Engineer: What is the chemical problem at this site?

Analyst: The target, ubiquinone/menaquinone biosynthesis C-methyltransferase UbiE, offers a mostly helical patch that is largely greasy: tyrosines, phenylalanines, a tryptophan, valines and isoleucines. Scattered among them are lysines, arginines and serines. A binder has to cover the greasy part closely without leaving the polar groups unsatisfied. The sequence here may be only one domain of the protein.

Engineer: These are the two chains, each numbered from its first residue.

Target: MNTASDKSIAGQAVYSKKVLSFYDLWVLGISNSLIWKCRTKKILHWMNQSLTANHLDVGVGTGFYLEHCTFPATDVRLGILDLNSNSLEVTAKRASRYTPEVYQADILQPLPEQSQKFDSVSLNYLLHCLPGNLETKATLFDHLAPWLNPGATISGSTILQAGVPRSFVAKRLMHVYNQKQIFSNASDNLDALQSQLSSRYTDVELEVIGCVALFRAHCNPH

Starting binder, 65 residues: GLKDLLEKFIDAYVEMEAVFYRPRSYHNKDSDDDLVEEIKKQLKKFIKVLKELLKALKKLDKKKQ

This is the structural model for those sequences.
């Protein structure tokens, strides 16, 4: 158990709706807007542009994005994948209107066989919590490949150390969060992210907002 | 000075977010209530630091006259 999911708020305990509301306000509201300089609505917008009606969310956290995103259809197949069973439980409840398929797995390890592949996958705020450098972290994309249909859309967001602007406060908080293992992004930089995506996917798009890189790419259509 | 206040801001912010990531004792039957009280405590500390920062910024504007 060496993934970022072990350190998430959902991984510590099942919290009441009041506690989740404080978490959403503080982490997703204040930190994103004031510290990382990337409003959560920007991440939601990027996600909404990338969703299909056959979607997998990896690294689900508290389920915030799945609760507030807008799928392009009324009949949606949703899968959720996380190492932490508490994160999956909280998220399955928040996204219960989609009756999500629940997959407990470590994305940094090979995944079980999946006969019904997905057309889109999202990885929001996952990479900066995974151990290693981006080359090592990007093995998760290799593990996802058998679960994705040709031409599938990959999208996500991550907080970077380099290749992005960082305020004094952002630099100090990133340092402390890495020391406390809340983050594991000391080696994460924009050029490395670009390289790992481009080596695997076509039509790679990267947008930097504050300290956050938003990415989108497509699996080979063949 | 202002640098000292920014260090206090960092410390308060870290302590506030740490509440969400601390291991919790299994034996605590009122763990949500304890967590809410800890959140209130840390939020009050954070608000105090923000007020001190605002005062310091207002003094900087006056000194430029």

Analyst: Every statement about structure or binding here comes out of a computer model; nothing has been measured at the bench. The starting binder has no reliable predicted pose, so its contacts can't be read.

Engineer: The first candidate changes arginine 24 to asparagine, near the end of the binder's helix 1. Does it bind more tightly than the working design, which is the starting binder?

Analyst: No, it is predicted to bind just as tightly. The edit swaps a long, charged side chain for a short, neutral one, but neither version has a dependable pose, so the contacts can't say why nothing changes. The starting binder stays.

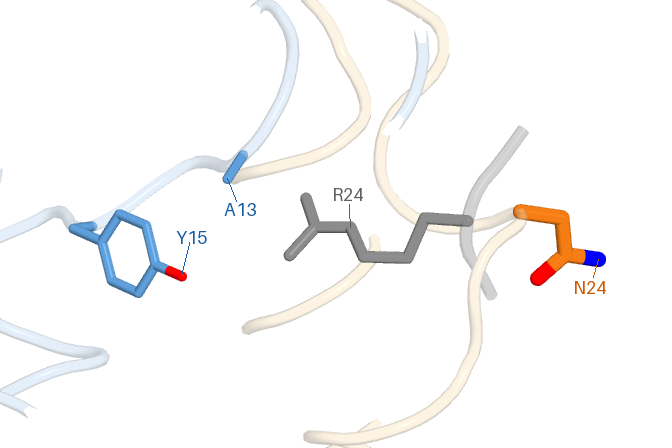
Arginine 24 to asparagine, with the old side chain in gray, the new one in orange and the target's Ala13 and Tyr15 in blue. These views use one predicted model apiece and draw its polar contacts as dashes; the discussion ignores those that don't recur across predictions.

Engineer: Next, tyrosine 26 to proline, in the loop after helix 1. How do you rate it for affinity?

Analyst: Null, most likely, by the prediction. Proline removes an aromatic ring and stiffens the backbone, yet again no trustworthy pose shows what either residue does. The working design is unchanged.

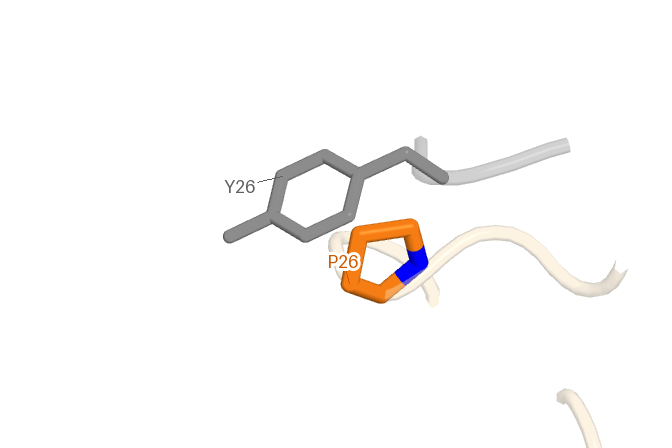
Tyrosine 26 to proline, with no target residue close enough to be drawn.

Engineer: This candidate has two edits in helix 1: valine 14 to tyrosine and phenylalanine 20 to methionine. Is it a poorer binder than the working design?

Analyst: No, an equivalent one, as modelled. One edit adds an aromatic ring and the other removes one. Without a settled pose, their separate effects can't be told apart, and neither is carried forward.

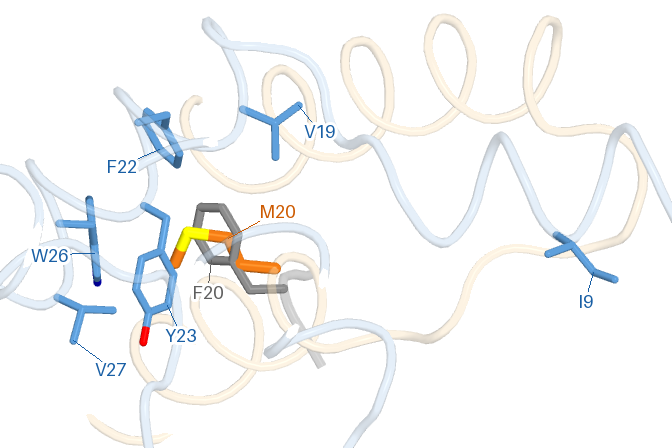
Phenylalanine 20 to methionine, with the target's Ile9, Val19, Phe22, Tyr23, Trp26 and Val27.

Engineer: Aspartate 30 to leucine, in the loop. I need a binder at least as good as the working design. Does this one clear that bar?

Analyst: Yes, it is expected to match it. A charge gives way to a greasy side chain with no visible consequence, and the pose is too uncertain to explain that. The starting binder remains the reference.

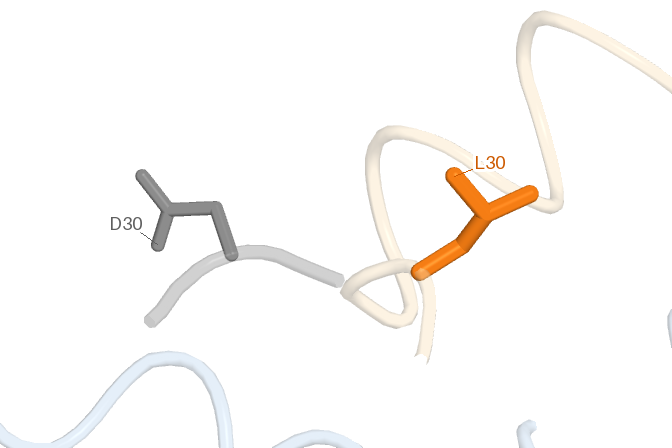
Aspartate 30 to leucine, the old binder laid onto the new pose, with no target residue close enough to be drawn.

Engineer: Tyrosine 13 to phenylalanine, in helix 1, removes only a hydroxyl. Does it bind more tightly?

Analyst: No, just as tightly, according to the model. The ring stays and the polar group goes, but with no firm pose on either side, it isn't clear whether that hydroxyl has a partner. The edit is not kept.

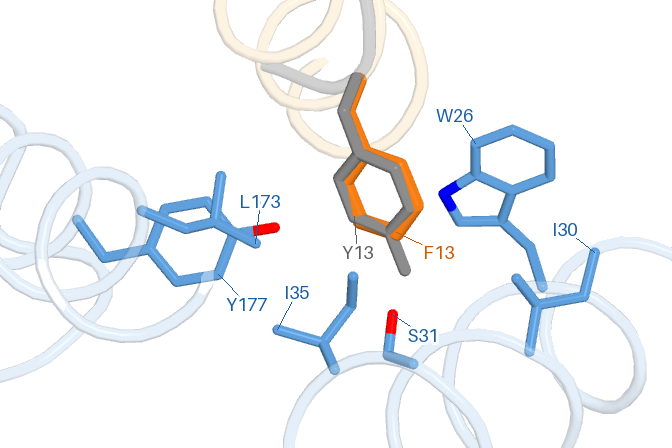
Tyrosine 13 to phenylalanine, with the target's Trp26, Ile30, Ser31, Ile35, Leu173 and Tyr177.

Engineer: Proline 23 to methionine, near the end of helix 1. Positive, negative or null?

Analyst: Positive, most likely: the model ranks it plainly better. The proline's contacts are unknown, but Met23 now has readable ones. Its side chain lies against the target's Tyr15, Val19 and Tyr23, and its backbone hydrogen-bonds to Tyr15. A plausible reason is that a long, greasy side chain suits this greasy, aromatic surface. The working design now carries Met23.

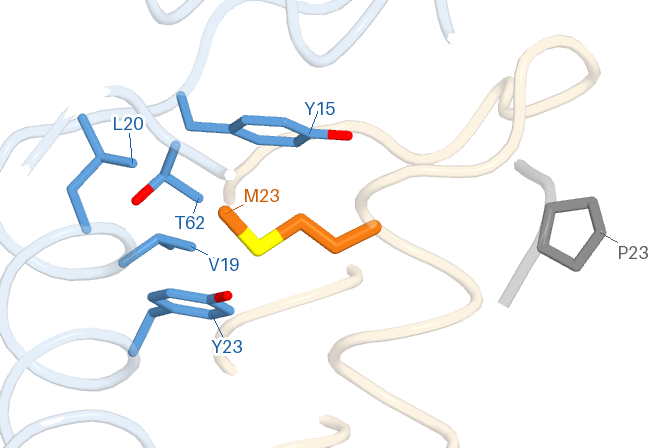
Proline 23 to methionine, the old binder laid onto the new pose, with the target's Tyr15, Val19, Leu20, Tyr23 and Thr62.

Engineer: Back to position 14, this time valine to serine, on top of Met23. Is this candidate a poorer binder?

Analyst: No, it is predicted to be a far better one. Val14 touches the target's Val176, Tyr177 and Lys180; Ser14 keeps the first two and gives up the lysine. Elsewhere, the binder's Asp32 comes to rest against Tyr15. Perhaps a small polar residue is simply more at ease beside a tyrosine and a lysine, but these contacts don't account for so large a gain. Ser14 joins Met23 in the working design.

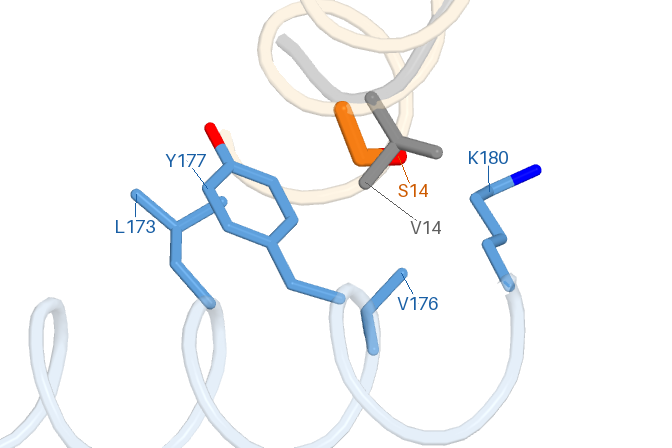
Valine 14 to serine, with the target's Leu173, Val176, Tyr177 and Lys180.

Engineer: Two edits now: isoleucine 10 to tyrosine in helix 1, and leucine 35 to valine in helix 2. Does this candidate at least equal the working design?

Analyst: No, it is expected to fall short. Ile10 covers the target's Arg172 and Leu173, while Tyr10 reaches only Arg172. Val35 keeps Leu35's contact with Tyr15, and Ser14 loses its contact with Val176. The bulkier tyrosine may fit less well beside Leu173, but since the edits come together, the blame can't be assigned. Both are dropped.

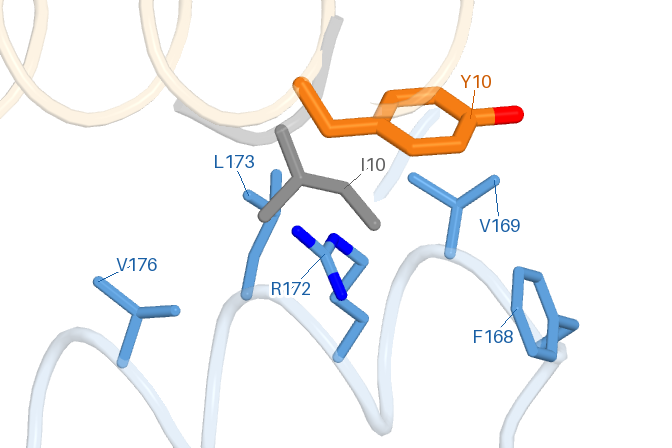
Isoleucine 10 to tyrosine, with the target's Phe168, Val169, Arg172, Leu173 and Val176.

Engineer: Another pair: phenylalanine 20 to leucine in helix 1, and serine 31 to threonine in the loop. Does it bind more tightly?

Analyst: Yes, more tightly, the model predicts. Leu20 touches the same four target residues as Phe20 did: Phe22, Tyr23, Trp26 and Val27. Residue 31 has no lasting contact before or after. The contact list therefore doesn't explain the gain, and nothing here separates the two edits. Both go into the working design, beside Ser14 and Met23.

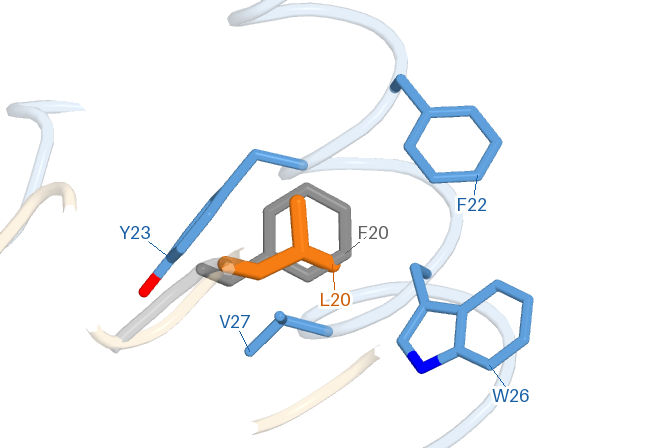
Phenylalanine 20 to leucine, with the target's Phe22, Tyr23, Trp26 and Val27.

Engineer: Isoleucine 39 to glycine, in helix 2. What is your rating?

Analyst: Negative, most likely, and by a wide predicted margin. Ile39 sits against the target's Phe22; Gly39 touches nothing. Other contacts go too: Leu20 with Val27, Met23 with Tyr23, and Asn28's hydrogen bond to Tyr15. The likely reason is that glycine has no side chain to cover the greasy surface. Ile39 stays.

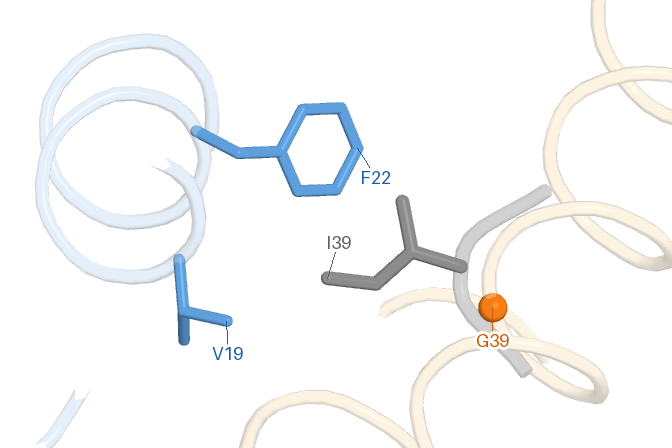
Isoleucine 39 to glycine, with the target's Val19 and Phe22.

Engineer: Aspartate 30 to leucine again, now on the improved background. Is it a poorer binder?

Analyst: No, an equivalent one, as predicted. Asp30 has no steady contact with the target, and Leu30 only grazes Tyr15. A side chain this far from the interface probably has little to gain or lose. The working design keeps Asp30.

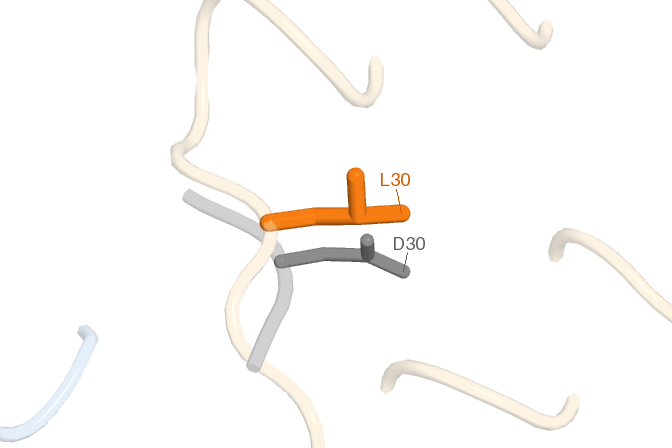
Aspartate 30 to leucine on the improved background, with no target residue close enough to be drawn.

Engineer: Leucine 20 to isoleucine, two side chains of the same size and greasiness. Does it meet the bar?

Analyst: No, it is predicted to fall far short. Ile20 touches the same Phe22, Tyr23, Trp26 and Val27, and the only listed loss is Asn28's hydrogen bond to Tyr15. With size and polarity matched, the different branching of the side chain is the natural suspect, though the contacts don't show how it does such harm. Leu20 stays.

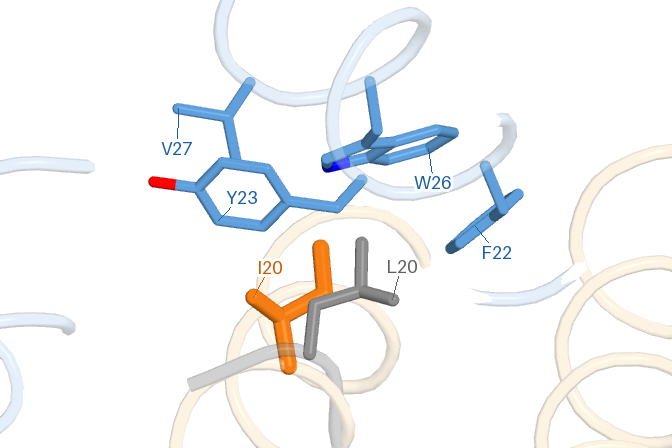
Leucine 20 to isoleucine, with the target's Phe22, Tyr23, Trp26 and Val27.

Engineer: Two edits: methionine 16 to leucine in helix 1, and aspartate 32 to leucine in helix 2. Does the candidate bind more tightly?

Analyst: No, less tightly, by the model's estimate. Leu16 keeps Met16's contacts with Phe22 and Trp26. Asp32 lies against Tyr15 and Ser16 and hydrogen-bonds to both the side chain and the backbone of Ser16; Leu32 keeps only Tyr15. Contacts also shift around Ile10, Tyr13, Glu17 and Tyr21. Leucine can't replace those hydrogen bonds, which may be the cost, but the paired edit leaves some doubt. Neither is kept.

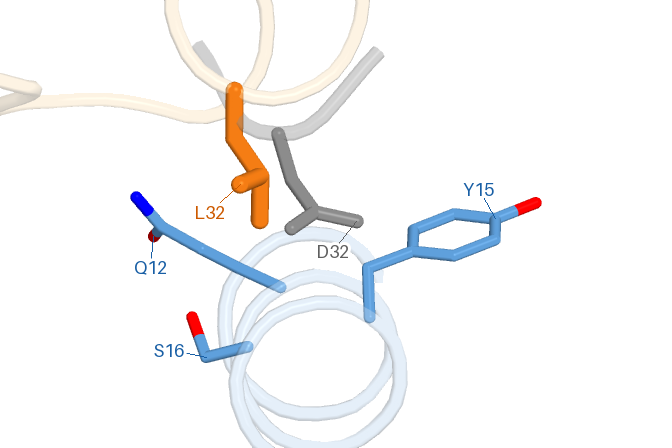
Aspartate 32 to leucine, the old binder laid onto the new pose, with the target's Gln12, Tyr15 and Ser16.

Engineer: Arginine 24 to asparagine returns, together with aspartate 30 to leucine. Positive, negative or null?

Analyst: Null, most likely, in the prediction. Asn24 keeps everything Arg24 has: a hydrogen bond to Tyr23, contact with Gly61 and a backbone hydrogen bond to Asn84. Residue 30 touches nothing steadily in either version. Tyr13 loses its hydrogen bond to the backbone of Ser31, while Glu17 gains one to Ser31. Arginine's charge seems not to be essential here. The working design is unchanged.

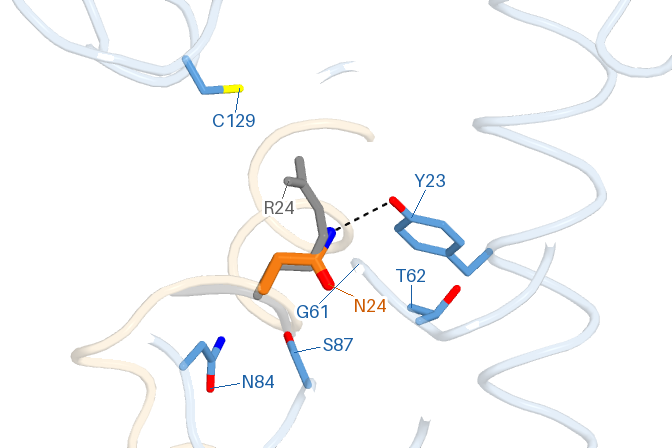
Arginine 24 to asparagine on the improved background, with the target's Tyr23, Gly61, Thr62, Asn84, Ser87 and Cys129.

Engineer: Aspartate 32 to tyrosine, alone. Is it a poorer binder?

Analyst: Yes, a poorer one, as modelled. Tyr32 spreads over the target's Val14, Tyr15, Ser16 and Val19, more residues than Asp32 touches, but both hydrogen bonds to Ser16 disappear. Leu20 also loses Val27. The added greasy contact apparently doesn't repay the lost polar ones. Asp32 stays.

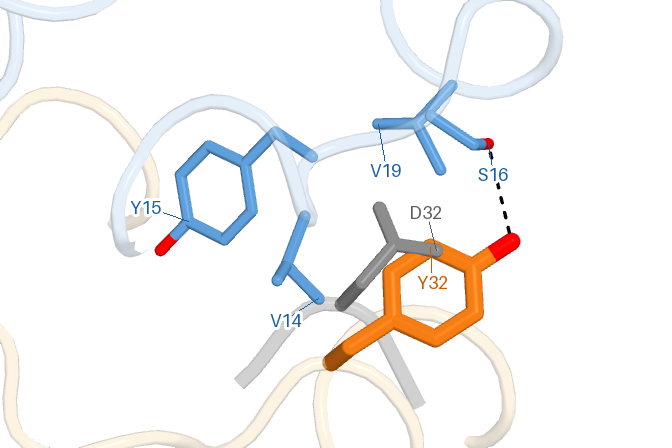
Aspartate 32 to tyrosine, with the target's Val14, Tyr15, Ser16 and Val19.

Engineer: Which design stands as the overall best?

Analyst: The one with serine 14, leucine 20, methionine 23 and threonine 31. It is predicted to bind far better than the starting binder, and its modelled interface is confident.

Final binder: GLKDLLEKFIDAYSEMEAVLYRMRSYHNKDTDDDLVEEIKKQLKKFIKVLKELLKALKKLDKKKQ

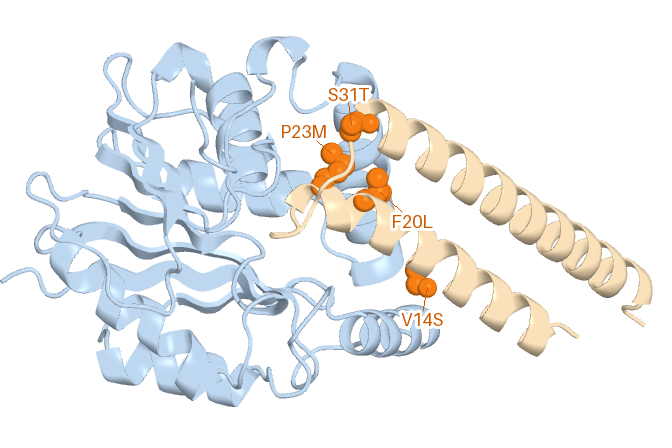
The whole final complex, with the target in pale blue, the binder in pale orange and the side chains that differ from the start as orange spheres.

Engineer: So what does this target want from a binder?

Analyst: The predictions favor a greasy core with a few well-placed polar contacts. At position 20, leucine is favored and isoleucine is strongly disfavored; its edge over phenylalanine is less certain, because threonine 31 arrives with it. Position 39 needs a real greasy side chain such as isoleucine, not glycine. Position 23 favors methionine over proline. Ile10, Met16 and Phe46 also cover greasy target residues, though no edit tests any of them cleanly.

Among the polar positions, 32 favors aspartate, which hydrogen-bonds to Ser16; tyrosine alone is predicted to be worse, as is leucine when paired with another edit. Position 14 strongly favors serine over valine, for reasons the contacts leave open. Glu7 forms a modelled salt bridge with Arg172, and Tyr13 hydrogen-bonds to Ser31, but glutamate 7 is never varied and tyrosine 13 is changed only before there is a pose to read.

Positions 24 and 30 look tolerant. What the predictions advise against is emptying the greasy core, trading aspartate 32 for greasy bulk, or assuming that side chains with the same contacts are interchangeable.